Interviewer: What surface of the target does this minibinder cover?

Designer: A helical face of PTS cellobiose transporter subunit IIA from Bacillota, mixing hydrophobic side chains and exposed glycines with acidic residues and histidines. All structures and outcomes here are model predictions, so experiments might show different binding effects.

Interviewer: The target sequence is MEALYEASFTLIGIAGDSKAESMQAIDCCKQGDFEGARKHLAAADETMVKAHDAQTEMLQQEAEGNPVPVNIILVHAQDHLTMAQVMRDMAEQFMDLYQTVQTLKESK

The binder starts as MREELREAFELVRRLKREGTSYYDAQQEVAAFARERIGDDEDGLLGLFGFVLVFEPDDRILYDYARARFARRGEDELFEEFVAAAR

Each mutant is compared with the parent sequence, the best binder so far. What happens with D40→Y + L47→P + Y64→G?

Designer: Binder D40 makes a backbone hydrogen bond with target M1, L47 rests against target M1, E6 and F9, and Y64 contacts target I73 and hydrogen-bonds to Y5. The mutant comes out behind in the prediction, with no reliable placement on the target. Proline and glycine may destabilize binder helices 3 and 4.

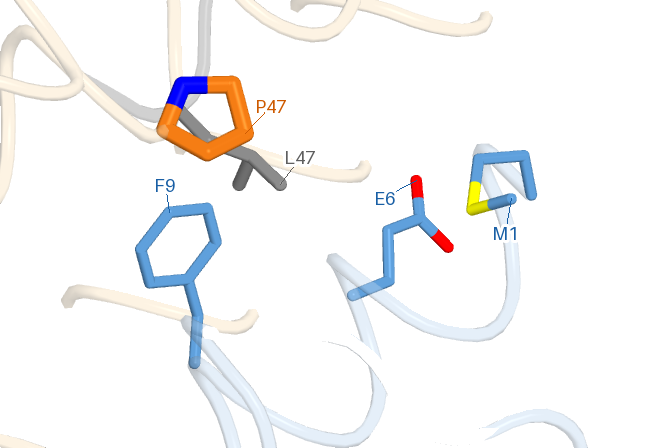
L47→P beside target M1, E6 and F9, with the old side chain gray, the new one orange and target residues blue. The close-ups each come from a single predicted structure, whose polar contacts are dashed; the text counts only contacts that most of the models share.

Interviewer: And G43→W + F50→W + I60→F?

Designer: In helix 3, G43 grazes target M1, and F50 grazes target F9 and G13. In helix 4, I60 meets target H76. The modelled interface improves, making this the parent sequence. W43 reaches target E2 and E6, W50 covers I12 and G13, and F60 spans I72, I73 and H76. Larger rings probably bury more surface, especially where glycine leaves room, although binder Y64 loses target Y5.

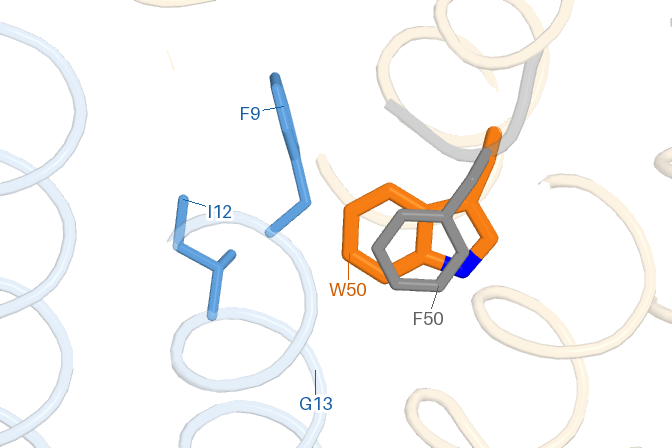
F50→W with target F9, I12 and G13.

Interviewer: What about R34→K + L47→V + Y64→L?

Designer: R34, in helix 2, forms a salt bridge with target E6, while L47 touches target F9 and Y64 target I73. The prediction is essentially level, so the parent stays. Lysine keeps the bridge and valine still reaches F9, which may explain the tolerance, though L64 only brushes the target.

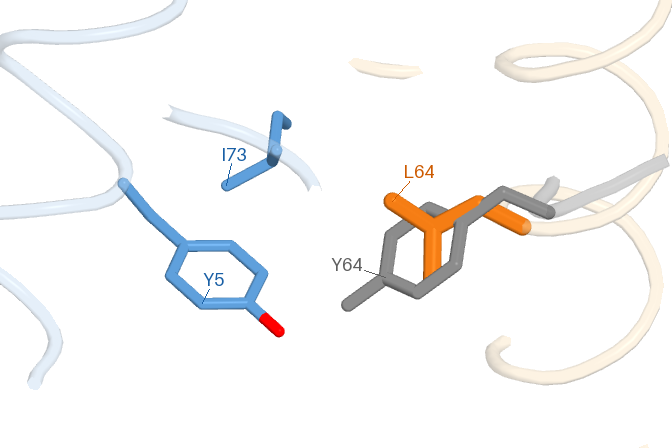
Y64→L with target Y5 and I73.

Interviewer: How does Q26→R + D39→L + W50→F fare?

Designer: Q26, in helix 2, touches target F9 and hydrogen-bonds to T10. Loop residue D39 skims target E2, and W50 covers target I12 and G13. This mutant comes out far behind in the prediction, without a dependable binding position. Arginine may fit poorly beside F9, or the smaller ring may cover too little.

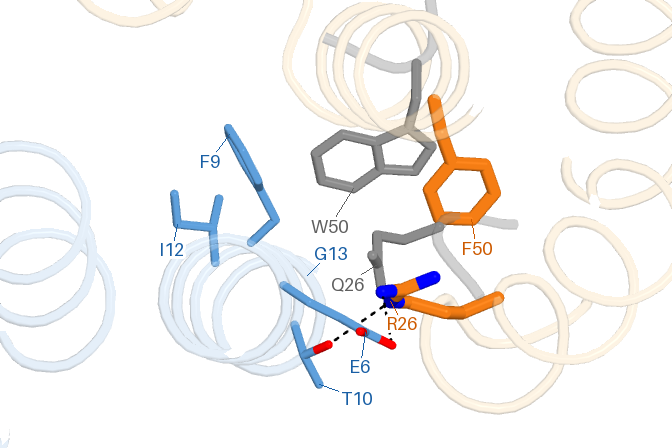
Q26→R and W50→F with target E6, F9, T10, I12 and G13.

Interviewer: Take Y22→Q + L44→A + V51→Q.

Designer: Y22, in helix 2, lies over target G13, G16 and D17. In helix 3, L44 meets target Y5 and F9, and V51 meets F9. The modelled interface deteriorates. Both glutamines keep their partners, but A44 loses Y5 and F9. Shorter or more polar side chains plausibly shield those rings less well.

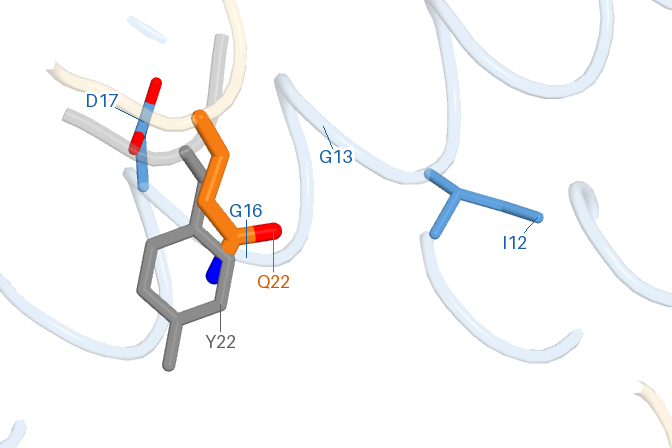
Y22→Q with target I12, G13, G16 and D17.

Interviewer: What of D40→K + D58→S + L61→Y?

Designer: D40 lightly touches target E2. Loop residue D58 hydrogen-bonds to target H76 and H80, and L61, in helix 4, sits against target F9, I12 and H76. The prediction puts this far behind, and the complex is uncertain. Serine may not reach the histidines, and tyrosine could crowd leucine's space.

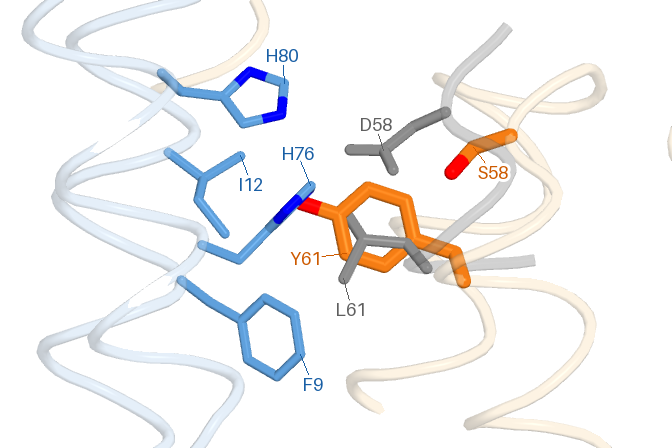
L61→Y and D58→S with target F9, I12, H76 and H80.

Interviewer: Suppose Y22→Q + L44→A comes with L61→F.

Designer: Y22 covers the target's glycines, L44 its Y5 and F9, and L61 its F9, I12 and H76. The mutant comes out behind in the prediction. F61 adds target I73, but A44 misses F9 and Q22 covers less of D17. The shared pair of replacements may be the cost, though it never appears alone.

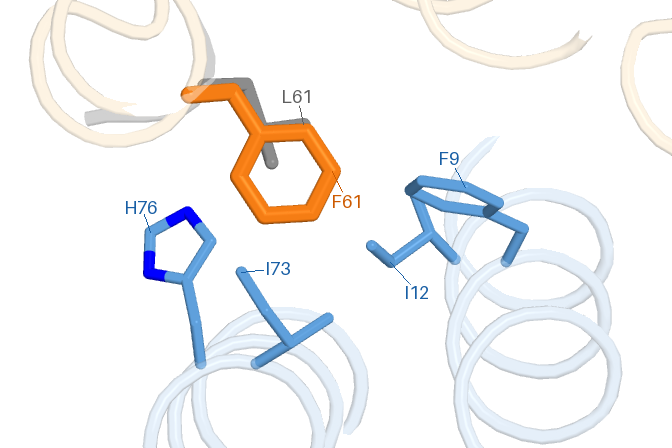
L61→F with target F9, I12, I73 and H76.

Interviewer: And Y22→Q + P56→R + L61→F?

Designer: Y22 and L61 start with those same contacts, while loop residue P56 has no lasting partner. The modelled interface deteriorates sharply. F61 again adds target I73, Q22 loses G16, and R56 finds no partner either. Binder D40 also approaches the like-charged target E2. Losing proline might loosen the loop leading to binder D58.

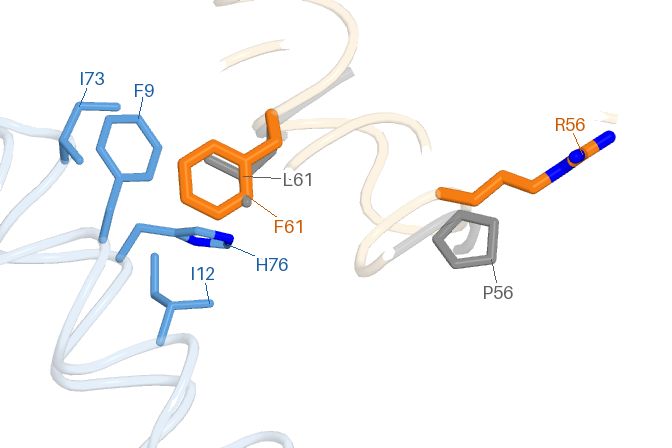
L61→F and P56→R with target F9, I12, I73 and H76.

Interviewer: Where does R34→K + L47→A + F60→Y land?

Designer: R34 pairs with target E6, L47 touches target F9, and F60 spans target I72, I73 and H76. It lands behind in the prediction. The salt bridge survives, but binder A47 and L44 both miss F9, and Y60 loses I73. Thinner hydrophobic coverage is the likely reason.

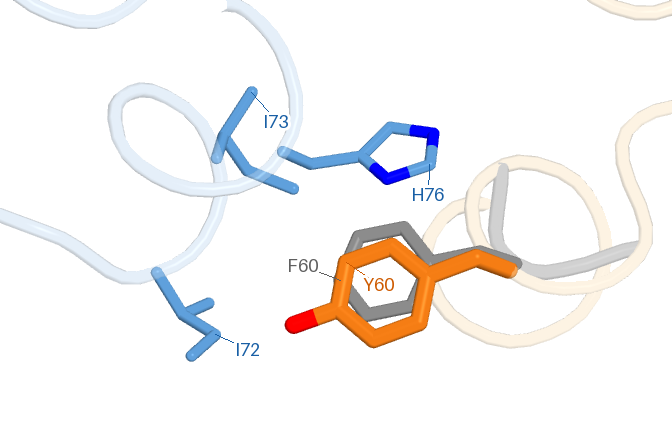
F60→Y with target I72, I73 and H76.

Interviewer: What follows from S21→G + R34→L + D58→N?

Designer: Loop residue S21 brushes target D17, R34 pairs with target E6, and D58 bonds to the target's histidines. The mutant falls far behind in the prediction, with no trustworthy arrangement. Leucine cannot form a salt bridge and asparagine lacks aspartate's charge, so both polar attachments may suffer.

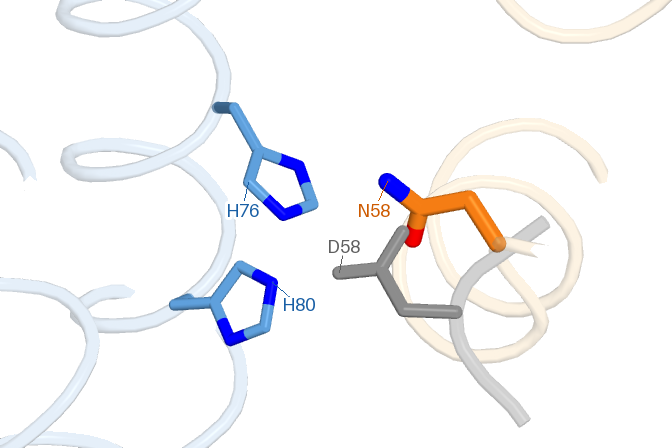
D58→N with target H76 and H80.

Interviewer: Consider S21→Y + Y23→H + D40→R.

Designer: S21 and D40 skim target D17 and E2, respectively. Y23, in helix 2, lies against target T10 and I14, its backbone bonding to D17. The modelled interface deteriorates greatly. H23 keeps those contacts, Y21 and R40 touch their partners more fully, and binder Q27 loses its hydrogen bond to target T10. That hardly explains so large a drop.

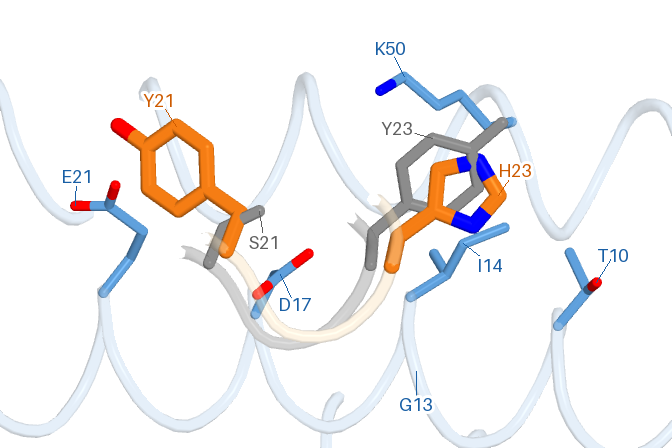
Y23→H and S21→Y with target T10, G13, I14, D17, E21 and K50.

Interviewer: How about W43→N + W50→S + F60→H?

Designer: W43 contacts target E2 and E6, W50 target I12 and G13, and F60 target I72, I73 and H76. This comes out far behind in the prediction. N43 and S50 lose steady contact, and H60 only grazes H76. Smaller polar groups probably leave the target's hydrophobic surface uncovered.

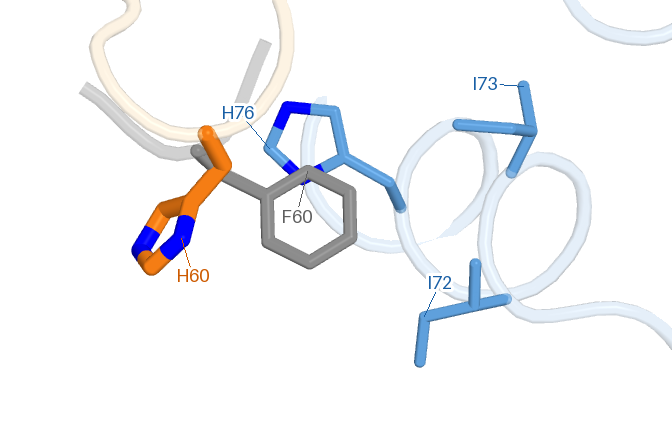
F60→H with target I72, I73 and H76.

Interviewer: And L47→F + V51→L + F60→Y?

Designer: L47 and V51 both meet target F9, and F60 covers target I72, I73 and H76. There is a large deterioration in the modelled interface. F47 and L51 still touch F9, but binder L61 loses it, Y60 again misses I73, and binder Q27 loses its bond to T10. Extra bulk around F9 may shift the helices.

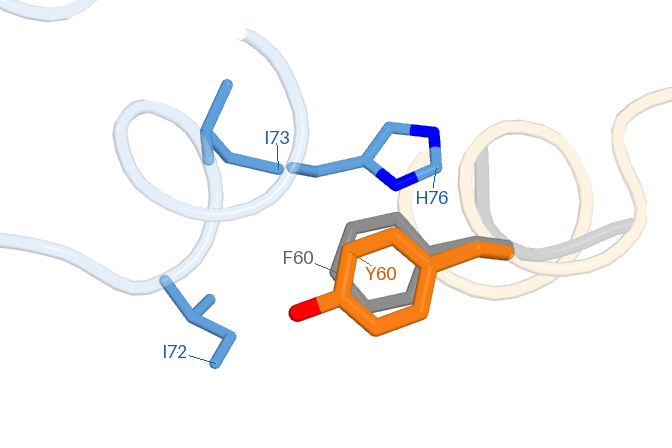
F60→Y with target I72, I73 and H76.

Interviewer: What does L47→K + V51→E + Y64→L do?

Designer: L47 and V51 flank target F9, while Y64 touches target I73. The mutant comes out behind in the prediction. All these contacts persist, though binder Y22 slips off target G16 and Q26 off the F9 ring. Since Y64→L appeared in a level mutant, I suspect the cost of burying charges against F9.

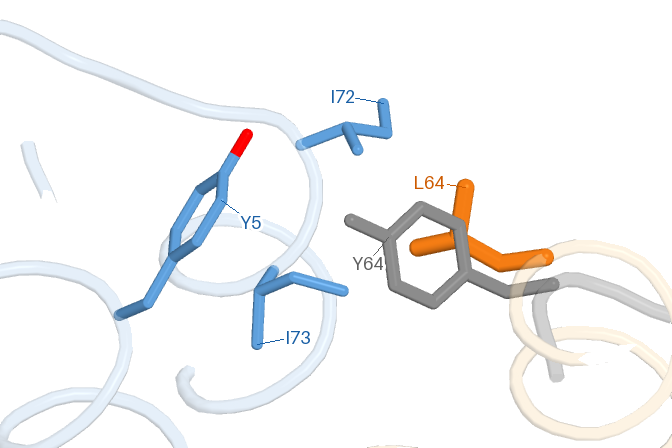
Y64→L with target Y5, I72 and I73.

Interviewer: Then L47→F + D58→N + Y64→M?

Designer: L47 touches target F9, D58 bonds to target H76 and H80, and Y64 meets target I73. The prediction leaves this far behind, its placement unresolved. Both L47→F and D58→N appeared in earlier steep drops, so crowding or the lost charge could be responsible.

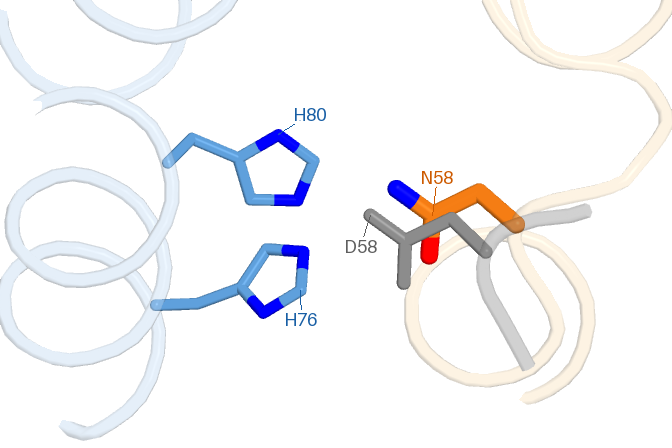
D58→N with target H76 and H80.

Interviewer: What about Q26→V + A30→I + W43→A?

Designer: Q26 touches target F9 and bonds to T10, A30 in helix 2 has no stable contact, and W43 meets target E2 and E6. The mutant comes out ahead in the prediction and becomes the parent sequence. V26 keeps F9 without the T10 bond, I30 reaches E6, and A43 loses contact. Binder W50 gains target F9, which L44 and L61 lose, and Y64 regains its bond to target Y5. A more hydrophobic helix 2 may fit better, and W43 is evidently dispensable in this combination.

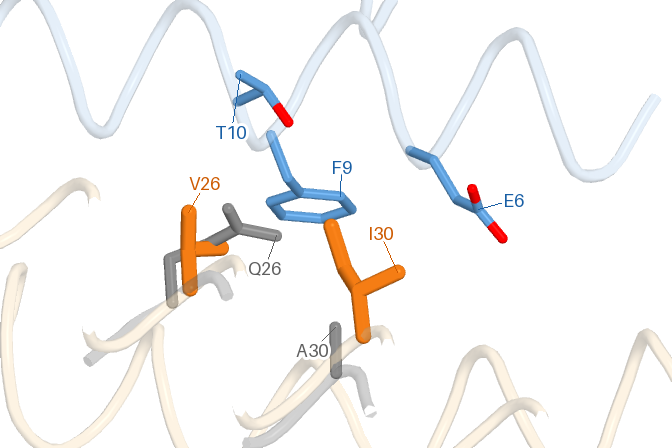
Q26→V and A30→I with target E6, F9 and T10.

Interviewer: On that parent, R34→L + E55→K + D58→S?

Designer: R34 pairs with target E6, loop residue E55 leans on target I12, and D58 bonds to target H76 and H80. The modelled interface deteriorates markedly. K55 keeps I12, but L34 touches M1 instead of E6, and S58 only skims the histidines. Losing the salt bridge and hydrogen bonds probably accounts for it.

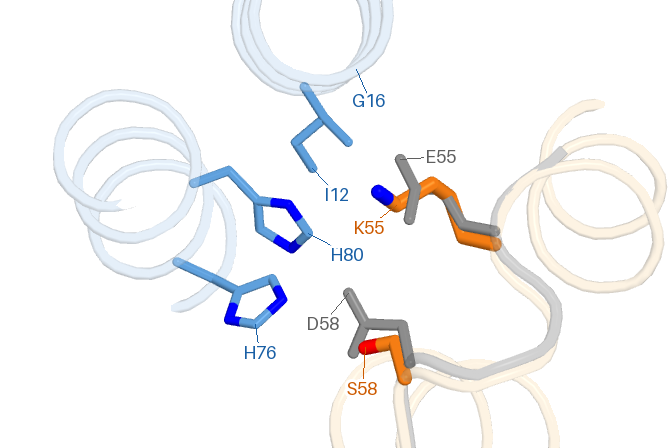
E55→K and D58→S with target I12, G16, H76 and H80.

Interviewer: And Y22→L + Y23→N + D58→T?

Designer: Y22 covers target G13, G16 and D17, Y23 meets target T10, I14 and K50, and D58 holds the target's histidines. This comes out far behind in the prediction. The backbone bonds to D17 survive, but N23 loses T10 and K50, T58 forms neither histidine bond, and binder W50 loses target F9. Smaller side chains seem unable to reach the same partners.

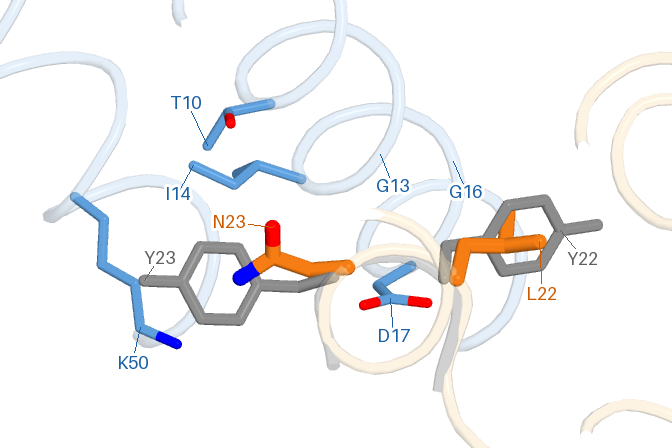
Y23→N and Y22→L with target T10, G13, I14, G16, D17 and K50.

Interviewer: Which design is best overall?

Designer: The one carrying Q26→V + A30→I + G43→A + F50→W + I60→F. It comes out far ahead of the start in the prediction, with a confidently modelled interface.

Its sequence is MREELREAFELVRRLKREGTSYYDAVQEVIAFARERIGDDEDALLGLFGWVLVFEPDDRFLYDYARARFARRGEDELFEEFVAAAR

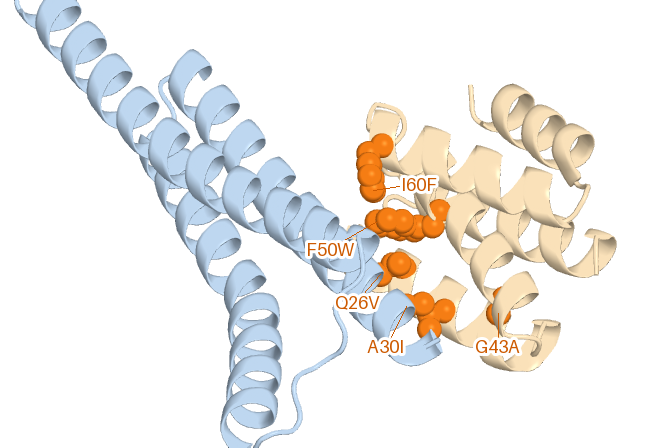
The whole final complex, with the target pale blue, the binder pale orange and side chains that differ from the start as orange spheres.

Interviewer: So what does this target want from a binder?

Designer: The replacements come in groups, so individual roles are inferred. The predictions favor hydrophobic cover around target F9, from binder V26, L47, F48, W50 and V51. They favor broad rings at binder Y22 and W50 over the target's glycines, Y23 against target I14, and F60 across target I72, I73 and H76. Binder L61 meets target I12, L44 meets target Y5, and I30 meets target E6, while position 43 can be small.

Among polar contacts, they favor a positive side chain at binder 34 for target E6, Q27 bonding to target T10, and aspartate at binder 58 for target H76 and H80. Every mutant replacing D58 falls far behind. They disfavor charges or extra bulk at binder 47 and 51, polar rings at 60, smaller replacements for Y22 and Y23, and proline or glycine within the contacting helices.